Biochemist: The target is a RiboL-PSP-HEPN domain-containing protein from Actinomycetes: MTSRGRAEVARRKQRLTSLFKTIDGADLSGELISHYSRYLCILTSGFVEQSVKELVTEYCRKRSSEPIQRYVGSQLKKLRNIDSEKLKQLIESFSVEWWREISEKYPDQLESIGSIATVRNNVSHGGDTGITMSTMLQYFNDACILMDKLSEVFDPE

The starting nanobody, numbered sequentially along its chain, is: QVQLVESGGGLVQAGGSLRLSCTASGYTVSDFVMAWYRQAPGKERELVAAIFNDGSTGYADSVKGRFTISRDNTKNTVSLQMDSLKPEDTAVYYCNAEPPDLSSPIDGPFWGQGTQVTVSS

The two are predicted to dock like this:
Amino acid sequence: MTSRGRAEVARRKQRLTSLFKTIDGADLSGELISHYSRYLCILTSGFVEQSVKELVTEYCRKRSSEPIQRYVGSQLKKLRNIDSEKLKQLIESFSVEWWREISEKYPDQLESIGSIATVRNNVSHGGDTGITMSTMLQYFNDACILMDKLSEVFDPE
Amino acid sequence: QVQLVESGGGLVQAGGSLRLSCTASGYTVSDFVMAWYRQAPGKERELVAAIFNDGSTGYADSVKGRFTISRDNTKNTVSLQMDSLKPEDTAVYYCNAEPPDLSSPIDGPFWGQGTQVTVSS
Repeated sequence: MTSRGRAEVARRKQRLTSLFKTIDGADLSGELISHYSRYLCILTSGFVEQSVKELVTEYCRKRSSEPIQRYVGSQLKKLRNIDSEKLKQLIESFSVEWWREISEKYPDQLESIGSIATVRNNVSHGGDTGITMSTMLQYFNDACILMDKLSEVFDPE
Repeated sequence: QVQLVESGGGLVQAGGSLRLSCTASGYTVSDFVMAWYRQAPGKERELVAAIFNDGSTGYADSVKGRFTISRDNTKNTVSLQMDSLKPEDTAVYYCNAEPPDLSSPIDGPFWGQGTQVTVSS
């Protein structure tokens, strides 16, 4: 079995890293940076959502029958704009012990996931969040750390 | 398949105007963050202007007040109106599309082949 879940997380991470570097490294007006910071929040939320879905899908593909994979897929389609509570409910549905370890060792990363979801909701309703590029870089780094941990949990080597 | 085709470049005297156009196929321009970049000889490609999904626009300081980015959803095009052109605006201009989010496996960014703009003094 190939490590498809890990590969998809890595591919999306690299692509988003490249965009962050382009915007962060450019001599842009504050207005343009502000628009891109909000857009990058939407992409980072999508990165979290898609990474979680790919990892869970691959976990089930390796370990379950096609009817169960189809059922899990239908449940994952309902999962949108992941925050720490939605992640808790998902992970605990597999293992309370997995959630305990994640919540004990990665509290800052879980806080950042919640913040990403909140900012994304505000952006979607046309709100001015005041989100800065430096804050988005921090949120993206925390999201990467957490998705790497979830890769170990759902797509172990 | 997503394709971007630029047009409208050319030679113009300083103080003149040009309108660049970027026509997309394989997707709807309003679903993407659309941008114009430019690259002068010997320089890095630089972001010039962008139009976001909600219609918000932004510009590099060097072109603000002279350039206007716009979107025409009926023609599936994004345009860059360039007024008060200066010799330092001479570059190859590239149309760029970034996806609206990462909720699908759709890749990007997508780039056009570029159109030359030359501003003579």

Structural biologist: All structures and binding outcomes here are computed predictions, not measurements.

Biochemist: Take S103T+S104G in CDR3. Ser103 grazes target Glu49 and Gln50, and Ser104 has no steady partner. What happens?

Structural biologist: This mutant is expected to be a stronger binder and becomes the baseline. Thr103 rests against target Glu49, while Gly104 stays free. Binder Asp61 gains a backbone hydrogen bond with target Asp27, though binder Thr57 loses one to target His35. Threonine's extra methyl or glycine's flexibility may help seat the loop.

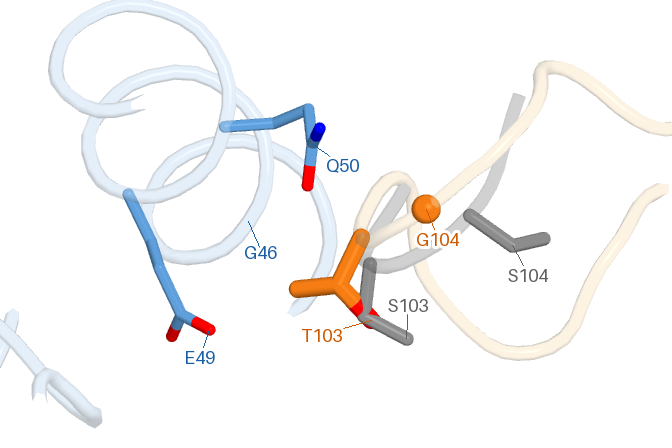
S103T+S104G near target Gly46, Glu49 and Gln50, with old side chains gray, new ones orange and target residues blue. Throughout, dashed lines are the polar contacts of just the one model drawn; the discussion ignores those that don't recur across predictions.

Biochemist: What about S56N+L102V+I106P? In CDR2, Ser56 meets target His35. In CDR3, Leu102 nestles among target Arg15, Leu16, Leu43, Gly46 and Phe47, and Ile106 has no lasting contact.

Structural biologist: A weaker binder is expected. Asn56 keeps His35 and Pro106 reaches target Arg11. Val102 gains a backbone hydrogen bond to target Arg12 but retains only Gly46 from leucine's patch, probably being too short to fill it.

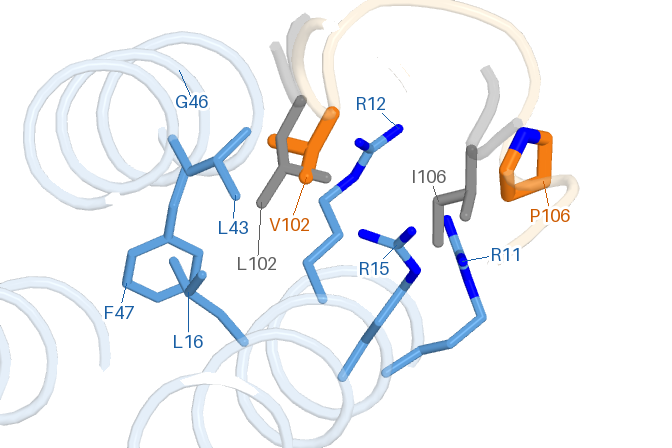
L102V+I106P with target Arg11, Arg12, Leu16, Leu43 and Phe47.

Biochemist: And G58Y+P99E? Gly58 in CDR2 skims target Leu32. Pro99 in CDR3 leans on target Arg15, and its backbone hydrogen-bonds to target Tyr39.

Structural biologist: That is expected to be a far weaker binder, with no reliable placement on the target. Tyrosine may crowd the space glycine leaves, or losing proline may loosen CDR3.

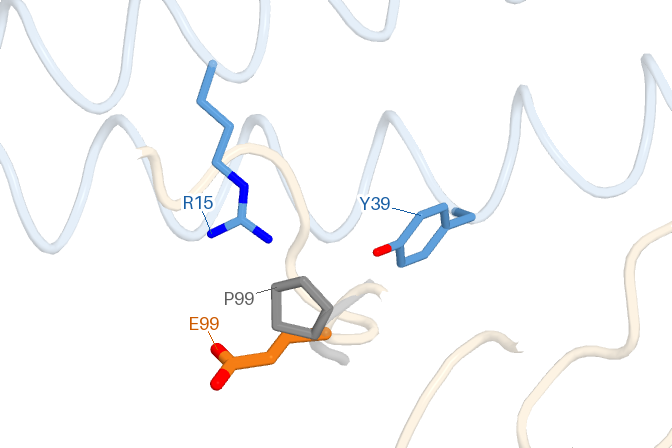
P99E overlaid on the baseline pose, beside target Arg15 and Tyr39.

Biochemist: G58T+P99D+L102K changes those same positions, plus the leucine in the target's hydrophobic patch.

Structural biologist: Expect a much weaker binder, whose docking is too uncertain to read contacts from. Burying lysine's charge would plausibly be costly, but any of these swaps could contribute.

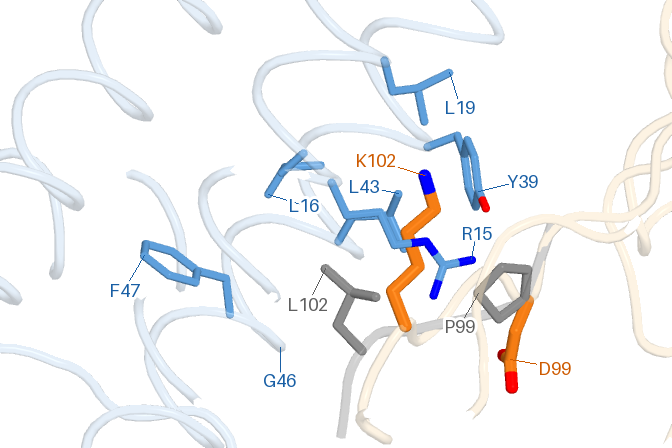
L102K+P99D overlaid on the baseline pose, with target Arg15, Leu16, Tyr39, Leu43 and Phe47.

Biochemist: How about F52K+P99T+D101G? Phe52 in CDR2 sits against target Leu32, His35, Tyr36 and Tyr39. Pro99 bonds to Tyr39, and Asp101 in CDR3 brushes target Ile42 and Leu43.

Structural biologist: The expectation is a far weaker binder, without a trustworthy pose. Lysine seems a poor substitute for a ring among aromatics, and both CDR3 swaps could make the loop floppier.

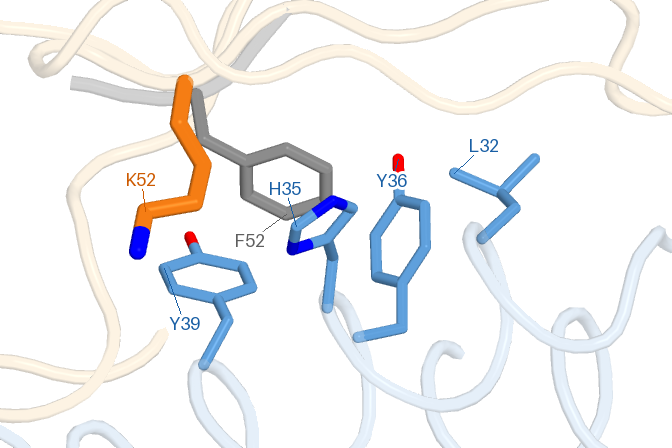
F52K overlaid on the baseline pose, among target Leu32, His35, Tyr36 and Tyr39.

Biochemist: L102H+G104N+I106W is all CDR3. Leu102 fills its patch, while Gly104 and Ile106 touch nothing consistently.

Structural biologist: It is expected to be a much weaker binder. His102 keeps only target Leu43 and Gly46, Asn104 finds no partner, and Trp106 just skims target Arg12 and Arg15. Binder Glu98 and Pro99 lose their hold on Arg15. The polar ring may fit the patch badly, unsettling the loop.

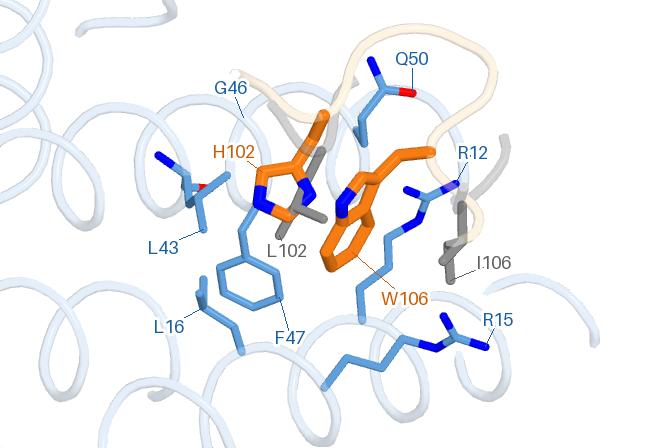
L102H+I106W with target Arg12, Arg15, Leu16, Leu43 and Phe47.

Biochemist: What does G108E do alone? This CDR3 glycine's backbone hydrogen-bonds to target Arg15.

Structural biologist: It yields what is expected to be a stronger binder, and joins the baseline. Glu108 only brushes target Arg11 and Arg15, but neighboring Asp107 adds a salt bridge with target Arg12. Extra negative charge probably suits this arginine-rich helix.

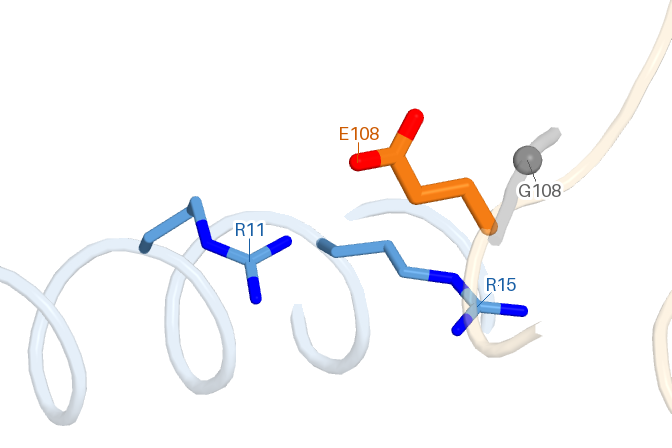
G108E beside target Arg11 and Arg15.

Biochemist: Consider G58K+D107H. Gly58 lies close to target Leu32, and Asp107 forms salt bridges with target Arg11 and Arg12.

Structural biologist: We should expect a far weaker binder. His107 loses those bridges and the nanobody shifts, with Lys58 hydrogen-bonding to the target backbone at Lys21 and Asp24. Binder Val33 leaves target Tyr39, and framework Leu47 leaves target Leu28 and Tyr36. Lost charge pairing and added bulk could both be responsible.

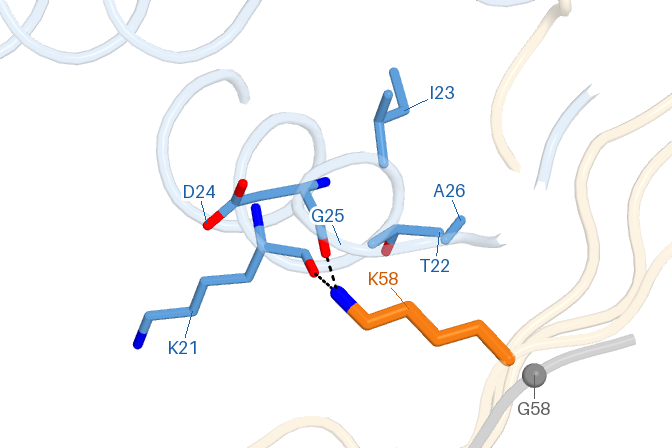
G58K near target Lys21, Asp24 and Ala26, with the old binder overlaid on the new pose.

Biochemist: V33F+S56F+P99F introduces aromatic rings. Val33 in CDR1 and Pro99 both contact target Tyr39, and Ser56 meets target His35.

Structural biologist: A much weaker binder is the expected result. Phe33 keeps Tyr39 and Phe56 spreads across target Glu31, Leu32 and His35, but Phe99 loses the backbone bond to Tyr39. Binder Tyr59 also loses its hydrogen bonds with target Ser29. The rings may prop the surfaces apart.

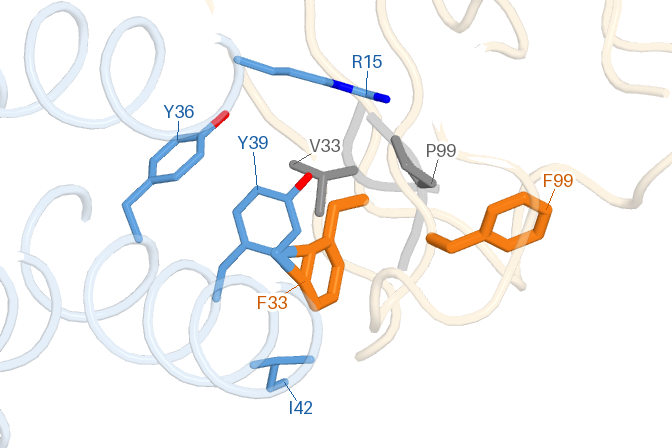
P99F+V33F with target Arg15, Tyr36, Tyr39 and Ile42.

Biochemist: And V33Y+Y59A+P99F? Val33 and Pro99 flank target Tyr39, while Tyr59 in CDR2 hydrogen-bonds to target Ser29 through its backbone.

Structural biologist: This too is expected to be a far weaker binder, and no convincing pose emerges. Crowding around Tyr39 is plausible. Alanine could in principle make the same backbone bonds, so its role is unclear.

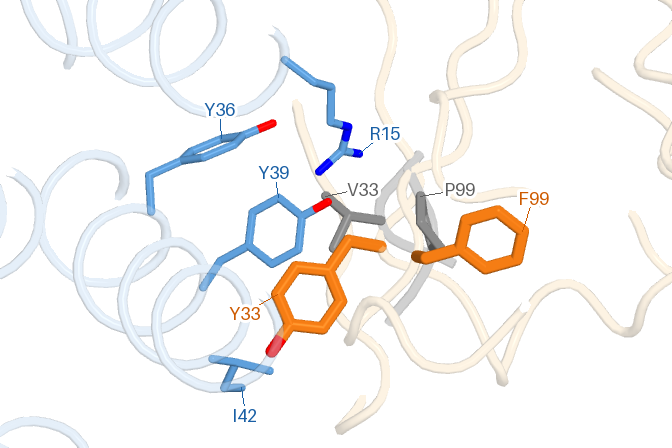
P99F+V33Y with target Arg15, Tyr36, Tyr39 and Ile42.

Biochemist: N53T+S56A+T57S is all CDR2. Asn53 has no steady partner, Ser56 meets target His35, and Thr57 grazes target Glu31 and His35.

Structural biologist: Here a stronger binder is expected, so all three swaps enter the baseline. Ala56 still meets His35, and the other positions behave as before. The contacts don't explain the gain.

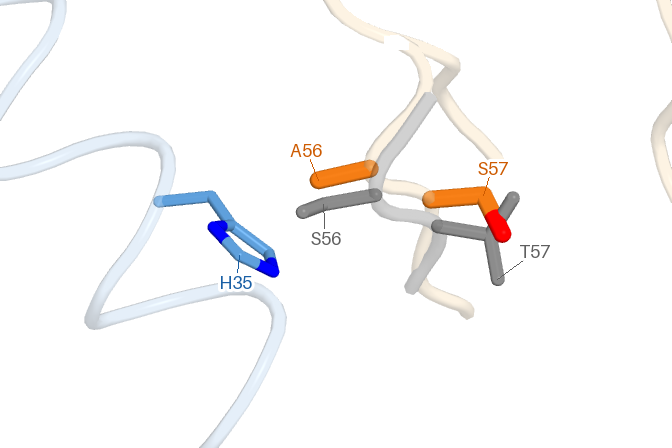
T57S+S56A beside target His35.

Biochemist: What of A50S+G58I? Ala50 in CDR2 rests on target Tyr36, and Gly58 skims target Leu32.

Structural biologist: The mutant is expected to be a much weaker binder, despite new contacts. Ser50 hydrogen-bonds to Tyr36, and Ile58 reaches target Leu28, Leu32, His35 and Tyr36. But binder Leu47 loses Leu28, Phe52 loses Leu32, and Tyr59 loses its backbone pairing with target Ser29. Isoleucine may wedge its neighbors away.

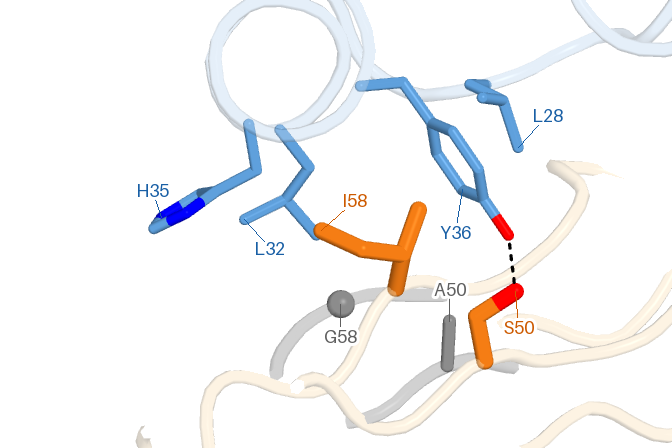
G58I+A50S among target Leu28, Leu32, His35 and Tyr36.

Biochemist: G58K+L102V combines familiar swaps, at the glycine near target Leu32 and the leucine against target Leu16, Leu43, Gly46 and Phe47.

Structural biologist: It comes out as a far weaker expected binder. Lys58 forms a salt bridge with target Glu31, but the pose moves, breaking CDR2 contacts with target Ser29, Leu32 and His35. Val102 again abandons most of its patch. Every replacement of Gly58 has accompanied a large predicted loss, suggesting little room there, though none comes alone.

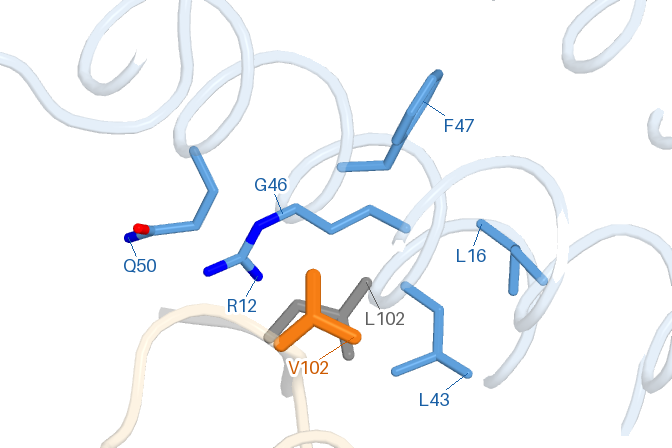
L102V with target Arg12, Leu16, Leu43, Gly46 and Phe47.

Biochemist: How does F52V+Y59I+D107Y fare? Phe52 sits in the target's aromatic cluster, Tyr59 bonds to target Ser29, and Asp107 pairs with target Arg11 and Arg12.

Structural biologist: Expect a much weaker binder. Val52 merely brushes target His35, Ile59 loses the hydrogen bonds, and Tyr107 lies against the arginines without salt bridges. Separate anchors loosen together, so the blame can't be divided.

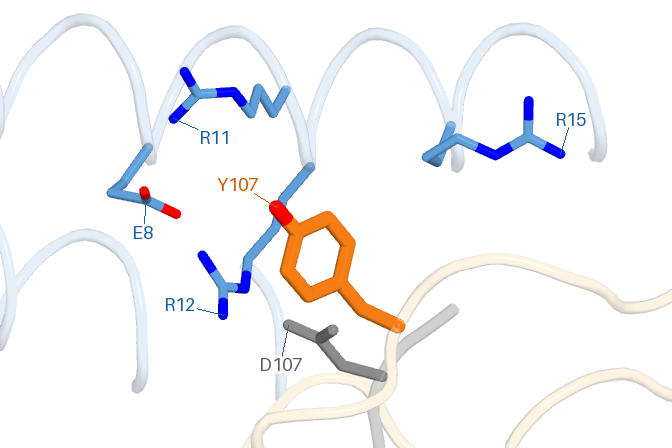
D107Y with target Glu8, Arg11, Arg12 and Arg15.

Biochemist: Take V33I+D101T+L102Q. Val33 contacts target Tyr39, Asp101 grazes target Ile42 and Leu43, and Leu102 occupies the hydrophobic patch.

Structural biologist: That is expected to be a weaker binder. Ile33 keeps Tyr39, though binder Phe52 loses it, and Thr101 settles against Ile42. Gln102 hydrogen-bonds to target Arg12 and the Leu43 backbone but gives up target Leu16 and Phe47. Polar bonds apparently don't repay the lost hydrophobic contact.

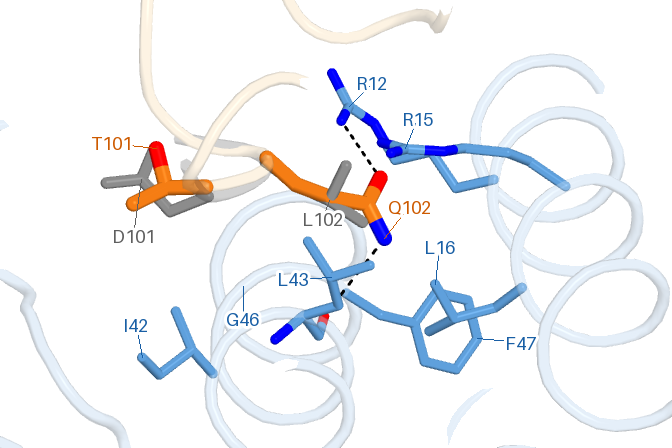
L102Q+D101T with target Arg12, Leu16, Ile42, Leu43 and Phe47.

Biochemist: And Y59F+T103R? Tyr59 bonds to target Ser29, while Thr103 now only skims target Gly46, Glu49, Gln50 and Arg80.

Structural biologist: It is expected to bind about as well as the baseline, which stays. Phe59 keeps the backbone bonds, so the hydroxyl looks dispensable. Arg103 gains a salt bridge with Glu49 but approaches target Arg80 and Arg120, so attraction and repulsion may cancel.

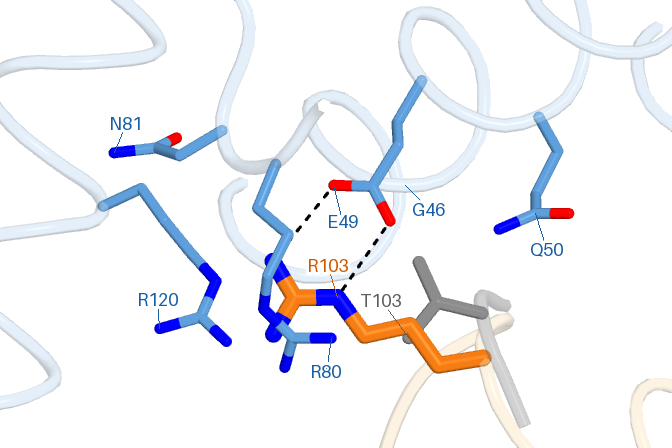
T103R with target Glu49, Arg80 and Arg120.

Biochemist: What about T28S+D101T? Thr28 in CDR1 has no steady partner, and Asp101 brushes target Ile42 and Leu43.

Structural biologist: Expected binding is essentially unchanged, and neither swap is kept. Ser28 stays free, while Thr101 again meets Ile42. This suggests the predicted loss with V33I+D101T+L102Q comes mainly from its other swaps.

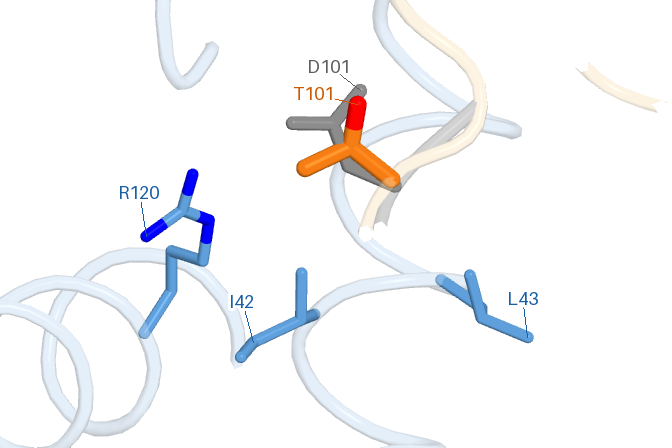
D101T near target Ile42, Leu43 and Arg120.

Biochemist: Which design comes out best overall?

Structural biologist: The one carrying N53T+S56A+T57S+S103T+S104G+G108E. It has a confidently modelled interface and is expected to be a far stronger binder than the start: QVQLVESGGGLVQAGGSLRLSCTASGYTVSDFVMAWYRQAPGKERELVAAIFTDGASGYADSVKGRFTISRDNTKNTVSLQMDSLKPEDTAVYYCNAEPPDLTGPIDEPFWGQGTQVTVSS

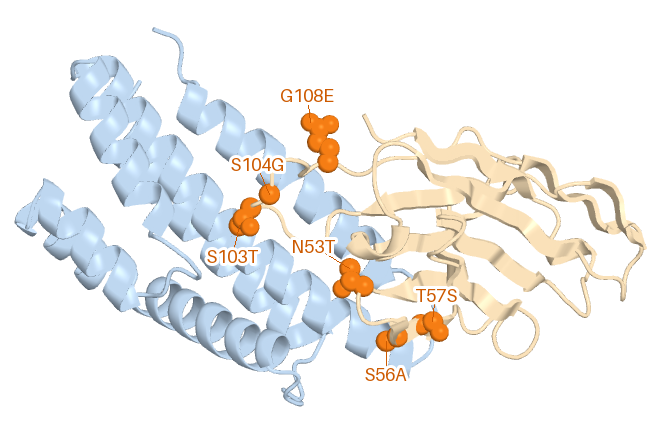
The whole final complex, with the target pale blue, the binder pale orange and side chains that differ from the start as orange spheres.

Biochemist: So what does this target want from a binder?

Structural biologist: The predictions favor an aromatic ring at binder position 52 against target Leu32, His35, Tyr36 and Tyr39, surrounded by compact residues: Val33, Ala50, Ala56 and Gly58. Framework Leu47 covers target Leu28 and Tyr36. Backbone hydrogen bonds tie binder positions 59 and 61 to the target's Asp27–Ser29 loop, with tyrosine or phenylalanine suiting 59.

In CDR3, they favor Pro99 at target Tyr39, leucine at 102 to fill the patch of target Leu16, Leu43 and Phe47, and acids at 107 and 108 facing target Arg11, Arg12 and Arg15. In the final model, Glu108 also forms a salt bridge with Arg11.

They disfavor bulk at binder position 58, shorter or polar residues at 102, and replacing Phe52, Pro99 or Asp107, although all that evidence comes from combined swaps. Above all, avoid new contacts that displace the existing anchors.